The starting design was a 67-residue minibinder with two helices, set against a lipocalin family protein from Nitrospirota.

Target sequence: MLKTLTMGVFCLMLGACSSVEPAGQLPTALSVDLSRYSGIWHEIARLPMWGQRNCVRSTAEYRLLDSGKVAVRNACTTSTGEEISIEGVATVVDPEHRAKLNVVFDQWAAKLVALLTSSEQGNYWILRVDPDYRLAIVGTPDRDYLWILARTPSIDEASYQDMVSFTQRLGFQTEHLIRAPVSAD

Starting binder: QVKFSPEELREAIVELIYFIENNVDDFIREIKDGGADPYDLETFLREIRREMNDLEILFELYDEAQQ

Here is the predicted structure of the unmutated complex.
């Protein structure tokens, strides 16, 4: 019966084992001020991920906490107009640069795994943030996931193409980028 | 190092299994609707692999907590 098919829920190290391109180490931003990084970011584009497959527009909101952790609230609007959100906490894993964070969402199992296995690498790498903190690029170290973020819901085409070229040079699969609609209506 | 009781680990395991079940049901629905292209399959497989890794870690911790 199909109920017994769930032998072994999944193999570890998903993208990390198989998808690292020989483009060398993935560089990050040299130094990040997380208080300036805080606030609302609009997703301009992303690589596909299962959890966002129904999202038409997405935002991320970050708040630097007194503990030095970052509160995270990711939200999206679906094609039917439903709004969904998930909250979590990010912990800095590279204290000298503060460009590598480990995000754990409010799901009991995920919180337990994260606390017990502590990622030295992190799953949220700030690859670039502009000096005025209005544009940002975030990726995972295996290059499986990528987000192009802005303080506004849209950016001009020249800025977008510059950010896409930057990520392409880093070895991301930019041909699969999903761009947020220019006109949301 | 944070330690969890066998009961807490069981609760986490059950929560993750339900989350996996929901993702599988959603993917089955997309296939039935004729929507799953090869890239949708790849992103689903990445998600399932990640969740299976987490589940395996929880099972190992649960086994250790009972010793």
């Amino acid at each position: 019966m199909l109920k017994t098919l769930t032998m072994g829920v999944f193999c570890l190290m998903l993208g990390a084992c198989s998808s690292v391109e020989p483009a060398g180490q993935l560089p990050t931003a040299l130094s990040v001020d997380l208080s300036r990084y805080s606030g609302i970011w609009h997703e301009i584009a992303r690589l596909p991920m299962w959890g966002q497959r129904n999202c038409v527009r997405s935002t991320a909101e970050y708040r630097l906490l007194d503990s030095g952790k970052v509160a995270v609230r990711n939200a999206c609007t679906t094609s039917t107009g439903e709004e969904i959100s998930i909250e979590g906490v990010a912990t800095v894993v590279d204290p000298e640069h503060r460009a590598k964070l480990n995000v754990v969402f409010d799901q009991w199992a995920a919180k337990l795994v994260a606390l017990l296995t502590s990622s030295e690498q992190g799953n949220y790498w700030i690859l670039r943030v502009d000096p005025d903190y209005r544009l940002a690029i975030v990726g995972t170290p295996d290059r499986d996931y990528l987000w192009i973020l802005a303080r506004t819901p849209s950016i001009d085409e020249a800025s977008y193409q510059d950010m896409v070229s930057f990520t392409q040079r880093l070895g991301f699969q930019t041909e699969h980028l999903i761009r947020a609609p220019v006109s949301a209506d | 190092q944070v330690k969890f009781s066998p009961e807490e680990l069981r609760e986490a395991i059950v929560e993750l299994i339900y989350f996996i079940e929901n993702n599988v049901d959603d993917f089955i629905r997309e296939i039935k609707d004729g929507g799953a292209d090869p890239y949708d399959l790849e992103t689903f497989l990445r998600e399932i692999r990640r969740e299976m890794n987490d589940l395996e870690i929880l099972f190992e911790l649960y086994d250790e907590a009972q010793q």

The binder's N-terminal loop and early helix 1 lay against the target helix bearing W108, A109 and L112, with the end of helix 2 nearby. Further along, both binder helices met a target loop containing P48, W50 and R53. All structures and binding outcomes here were computed, not measured. Each candidate added edits to the baseline, the best binder up to that point.

## Candidate 1: E30D and M52F

Against the starting baseline, E30D with M52F was predicted to leave binding about unchanged. On helix 1, the shorter aspartate lost E30's salt bridge to target R53 and only grazed target W50 as the pose shifted. Position 52 on helix 2 made no steady contact either way. The bridge seemed dispensable, and the baseline stayed.

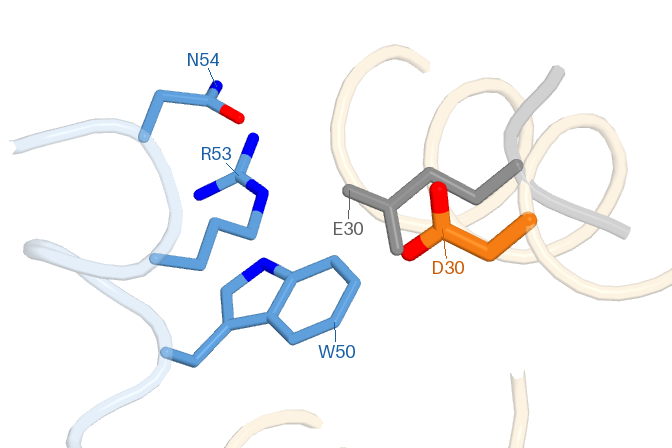
E30D near target W50, R53 and N54, with the old side chain gray, the new one orange and target residues blue. Only one of the repeated predictions is pictured each time, with dashes for its possible hydrogen bonds; the text follows the consensus of the predictions, so the two can differ.

## Candidate 2: E51R and L58K

The E51R, L58K variant was classed as lowering predicted affinity, and was dropped. On helix 2, E51 had only brushed the target, whereas L58 had packed against target L112 and V113. No reliable pose emerged. Placing a charged lysine on that hydrophobic patch was a plausible cause, though the edits were not separated.

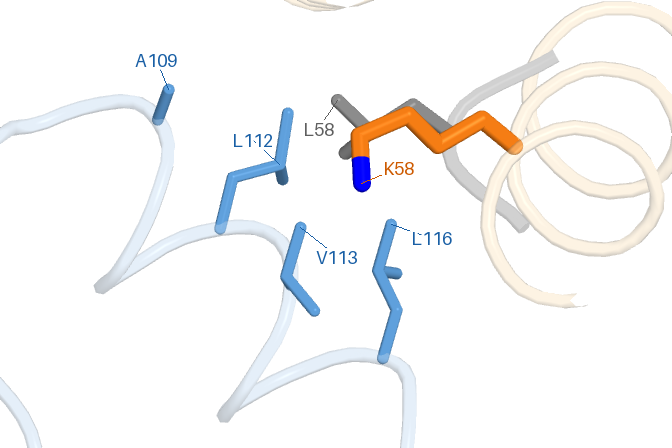
L58K beside target A109, L112, V113 and L116.

## Candidate 3: F19L and N53K

With F19L and N53K, affinity was expected to hold steady. The smaller leucine on helix 1 lost the ring's packing against target Q107, and binder K53 found no steady partner. In the shifted pose, binder R46 gained a hydrogen bond to the target D144 backbone, perhaps compensating. Neither edit was kept.

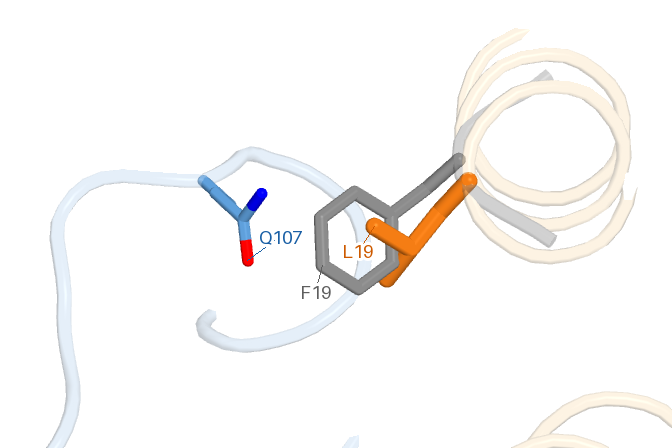
F19L beside target Q107.

## Candidate 4: F4Y and E11D

F4Y with E11D left a binder predicted to match the baseline, which stayed. In the N-terminal loop, tyrosine preserved the aromatic packing on target L112 and L116 and also reached W108 as the pose shifted. Position 11 only skimmed target W108 with either acid. Both edits largely conserved the chemistry.

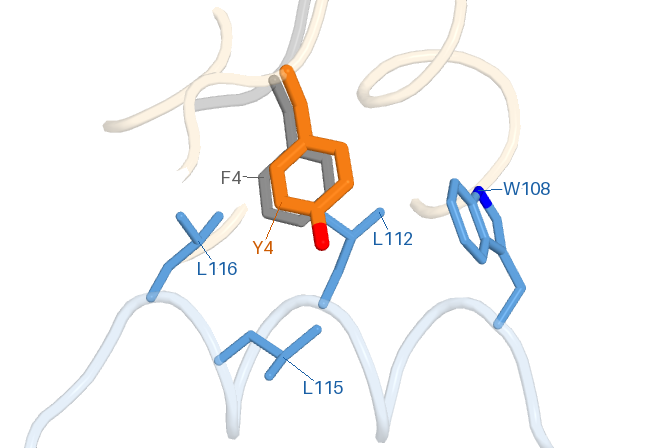
F4Y among target W108, L112, L115 and L116.

## Candidate 5: E8K and E15L

The E8K, E15L variant was predicted to be affinity-lowering and was discarded. On helix 1, E8 had hydrogen-bonded through its backbone to target W108, while E15 had bonded to the backbone of target W108 and A109. The variant could not be placed confidently. Leucine cannot accept those side-chain hydrogen bonds, a possible explanation alongside the charge reversal at position 8.

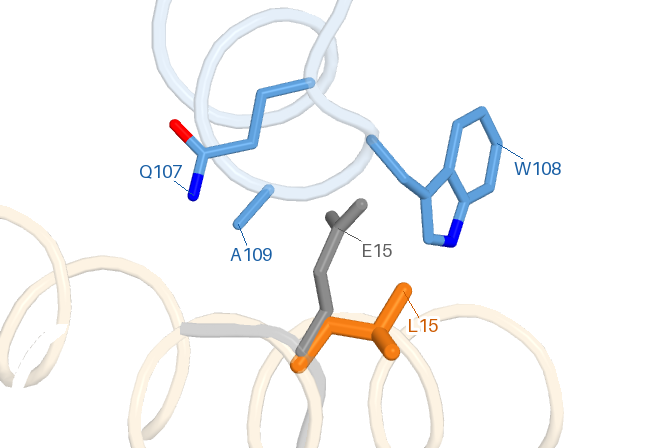
E15L near target Q107, W108 and A109, with the variant laid onto the earlier pose.

## Candidate 6: N23D and Y39D

With N23D and Y39D, predicted affinity rose, and both entered the baseline. D23 on helix 1 kept the hydrogen bond to target W50, and a carboxylate may accept it more strongly than an amide. D39 on helix 2 retained target P48 but lost H176. The pose shifted, bringing binder D40 and T43 onto target W50, which may also have helped.

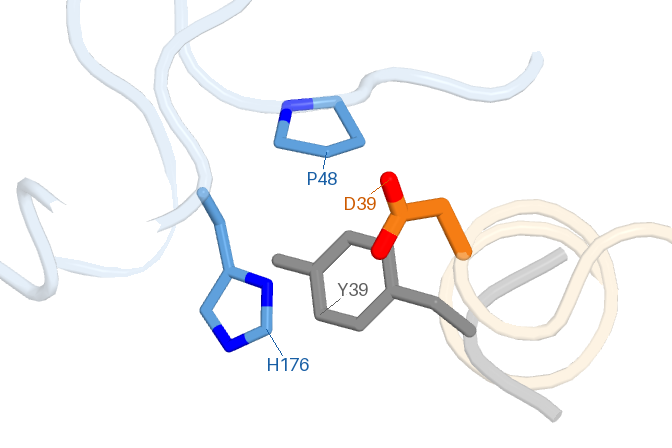
Y39D near target P48 and H176.

## Candidate 7: L9I and A12G

Against the baseline, L9I with A12G was predicted to give a better binder, and both were carried forward. On helix 1, position 9 eased off target L112, and position 12 went from packing on target W108 and A109 to grazing them. Binder E8 also lost its packing on W108. These lighter contacts did not explain the gain, although relief of crowding was conceivable.

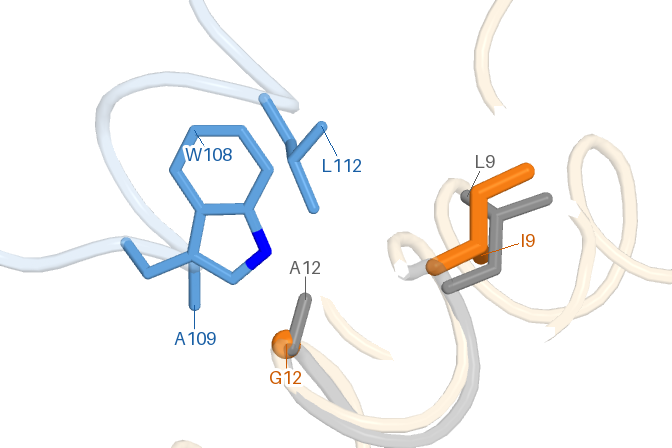
A12G and L9I facing target W108, A109 and L112.

## Candidate 8: I9L and E47D

The I9L, E47D variant was rated as sharply lowering predicted affinity, and was rejected. L9 packed on target L112 again, and D47 on helix 2 added hydrogen bonds to target Y145 and the W50 backbone. However, the pose shifted, binder D23 and T43 lost their hydrogen bonds to target W50, and binder D39 left target P48. New bonds may have come at the expense of an established fit.

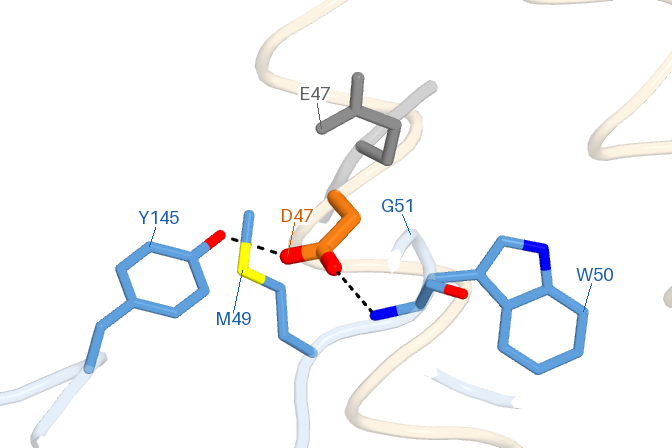
E47D among target M49, W50, G51 and Y145.

## Candidate 9: E8D and D39Y

With E8D and D39Y, affinity was expected to fall, so the baseline stayed. D8 kept the backbone hydrogen bond to target W108. The restored tyrosine packed on target P48 and H176 and hydrogen-bonded to the latter, while binder I57 lost target T117. The contacts gave no clear reason for the decline.

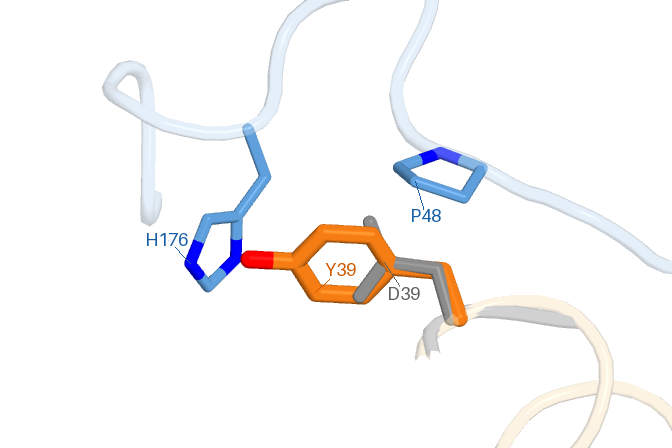
D39Y near target P48 and H176, with the old binder laid onto the new pose.

## Candidate 10: E8N and D26L

E8N with D26L was predicted to leave a far poorer binder, and neither was kept. No dependable pose was found. E8 had bonded to target W108 through its backbone, which asparagine could in principle still do. D26 on helix 1 had formed a salt bridge with target R53, impossible for leucine, making that edit the likelier culprit.

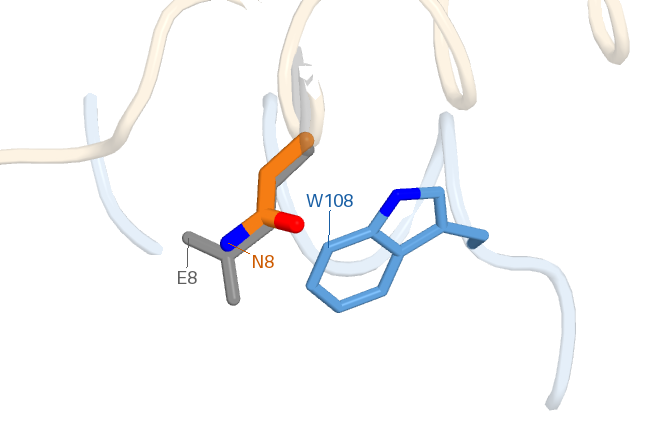
E8N beside target W108.

## Candidate 11: G12F and D54V

The G12F, D54V variant was marked as strongly affinity-lowering in prediction, and was dropped. Binder G12 had lain against target W108, A109 and L112, and D54 on helix 2 had packed on target V113. The variant had no convincing pose. A phenyl ring probably lacked room at position 12, though the valine may have contributed.

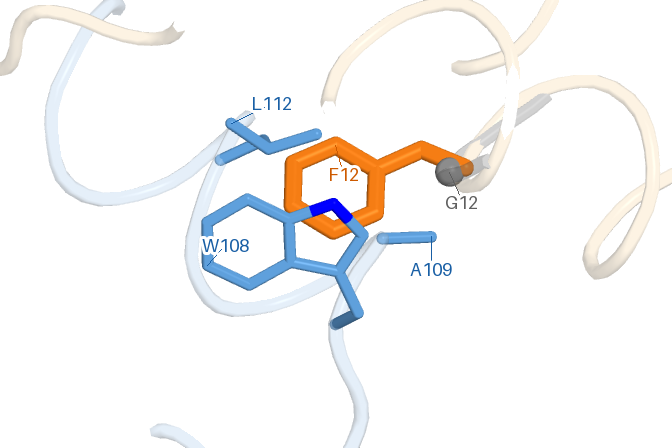
G12F against target W108, A109 and L112, with the variant laid onto the earlier pose.

## Candidate 12: T43V and L61A

With T43V and L61A, both on helix 2, computed affinity rose, and the pair joined the baseline. Valine gave up threonine's hydrogen bond to the target W50 backbone but kept packing on P48, M49 and W50, a largely nonpolar surface that plausibly suited it. The smaller A61 still touched target L116, and binder I57 moved from target V113 to L116. Neither edit could be credited alone.

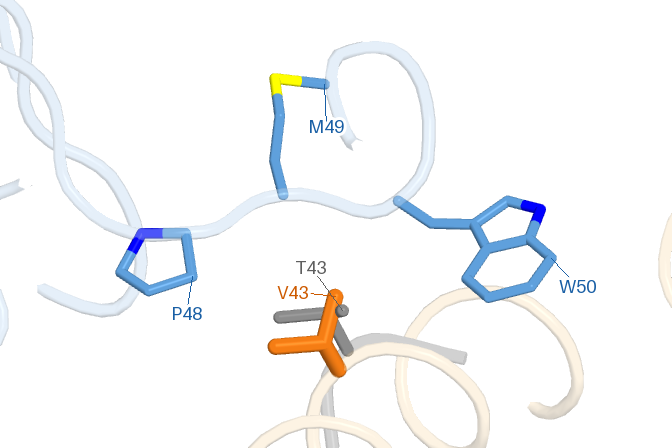
T43V against target P48, M49 and W50.

## Candidate 13: D39Y and N53A

Against this baseline, D39Y with N53A was predicted to change little, and was not adopted. Binder D39 had by now only grazed target H176, whereas tyrosine packed on both P48 and H176. Binder position 53 stayed without a steady contact. The extra aromatic packing brought no evident benefit.

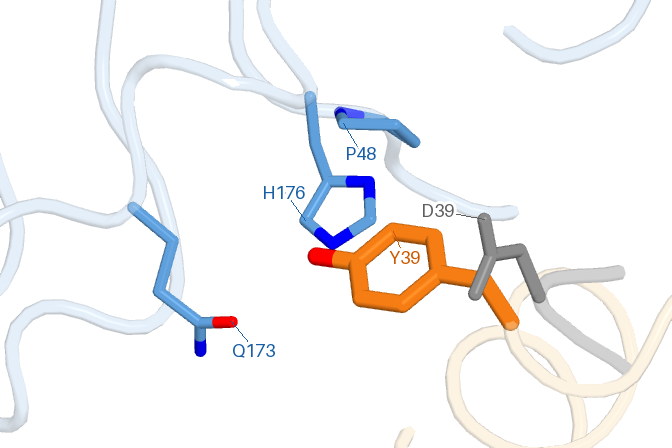
D39Y near target P48, Q173 and H176.

## Candidate 14: E8D and D39Y

The E8D, D39Y variant was classed as preserving predicted affinity, and the baseline stood. D8 retained both the backbone bond and the packing with target W108, and Y39 again reached target P48 and H176. The same pair had fared worse in candidate 9, so its effect apparently depended on the surrounding sequence.

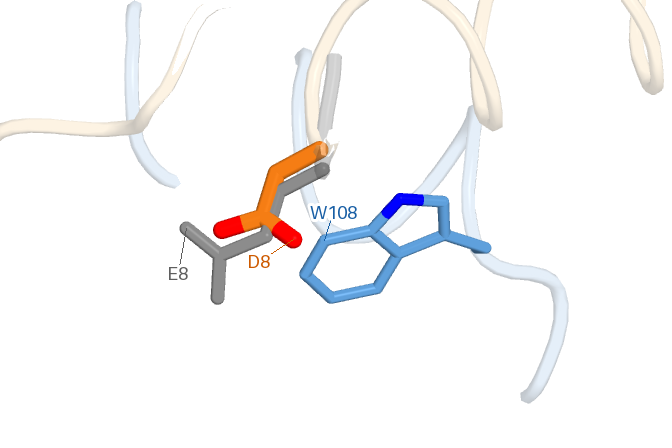
E8D beside target W108.

## Candidate 15: G12Y and E47L

With G12Y and E47L, affinity was expected to fall steeply, and both were discarded. Tyrosine replaced the glycine facing target W108, A109 and L112, and leucine replaced the glutamate lying on target W50. No reliable pose remained. This echoed G12F and again suggested crowding, though neither aromatic edit was tried alone.

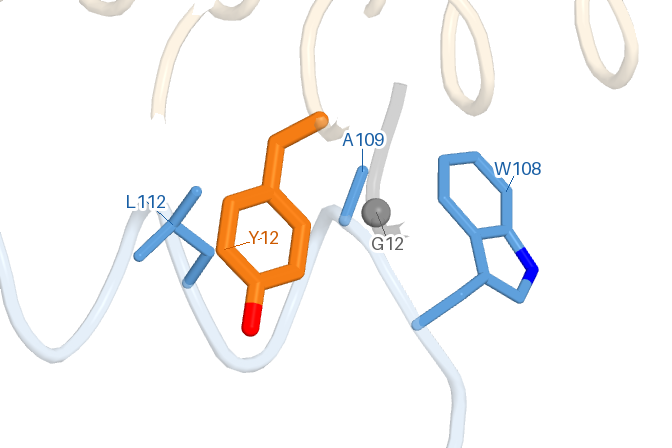
G12Y against target W108, A109 and L112.

## Candidate 16: E8D and E47D

E8D with E47D left predicted binding about level, so the baseline stayed. D8 kept its contacts with target W108, and D47 again bonded to target Y145 and the W50 backbone. Binder D23 lost its hydrogen bond to target W50, and binder R46 traded its salt bridge with target D144 for backbone bonds. E47D alone therefore seemed an insufficient explanation for candidate 8's large drop.

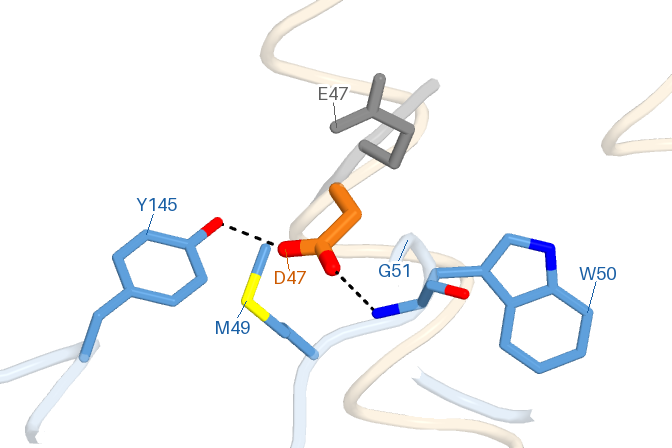
E47D among target M49, W50, G51 and Y145.

## Candidate 17: E30N and D54A

The E30N, D54A variant was predicted to be affinity-lowering and was set aside. Binder position 30 lost only a faint touch on target W50, while alanine at 54 barely reached target V113, where aspartate had packed. Since position 30 had already tolerated a change, the loss at 54 seemed the likelier cause.

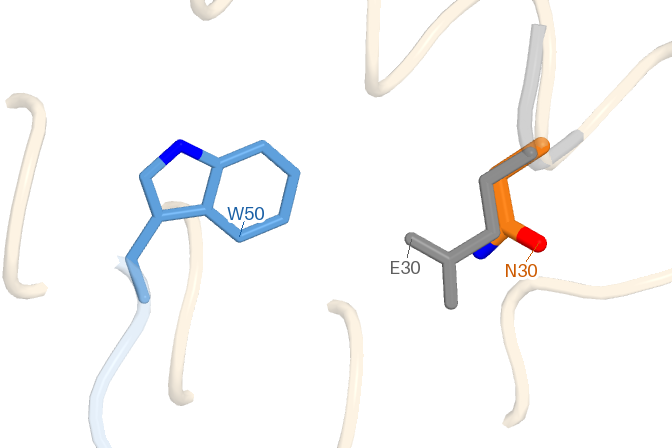
E30N near target W50.

## Candidate 18: F4P and E30L

With F4P and E30L, modelled affinity held steady, and neither was kept. Proline in the binder's loop lost target W108 but still packed on L112, L115 and L116, suggesting that a compact nonpolar ring sufficed. Binder L30, like glutamate, only brushed target W50.

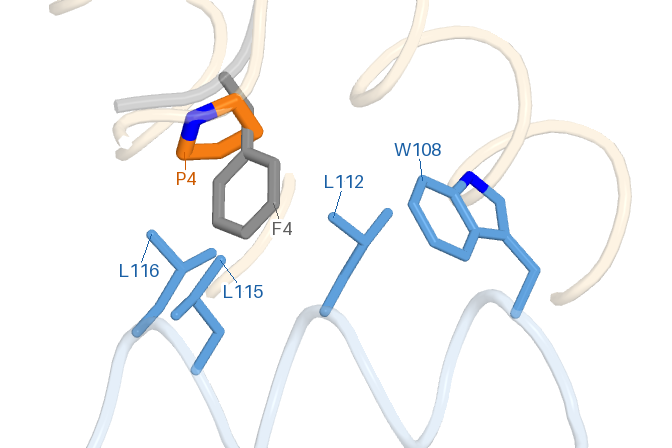
F4P among target W108, L112, L115 and L116.

## What the target favored

The best design was candidate 12, carrying L9I, A12G, N23D, Y39D, T43V and L61A. It was predicted to bind far better than the start, with a confidently modelled interface.

Final binder: QVKFSPEEIREGIVELIYFIENDVDDFIREIKDGGADPDDLEVFLREIRREMNDLEILFEAYDEAQQ

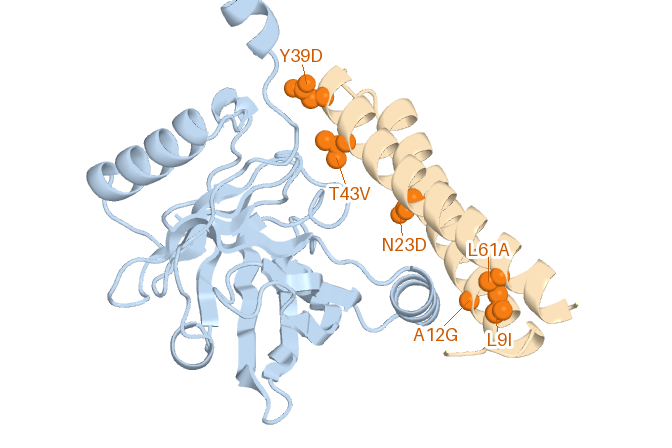
The final complex, with the target pale blue, the binder pale orange and side chains changed from the start as orange spheres.

Along the target helix from W108 to T117, the predictions favored nonpolar packing from binder positions 4, 57, 58 and 61, a tiny residue at 12, glutamate at 15 to accept backbone hydrogen bonds, and aspartate at 54. Around target W50, they favored a hydrogen-bond acceptor at binder D23 and packing from F27, V43, F44 and E47. Salt bridges flanked this patch, from binder D26 to target R53 and from binder R46 to target D144. Binder positions 30 and 53 appeared permissive.

Because edits came in pairs, the warnings were inferences. The predictions argued against aromatic bulk at binder position 12, lysine at 58, and replacing the acids at 15, 26 or 54 with nonpolar side chains.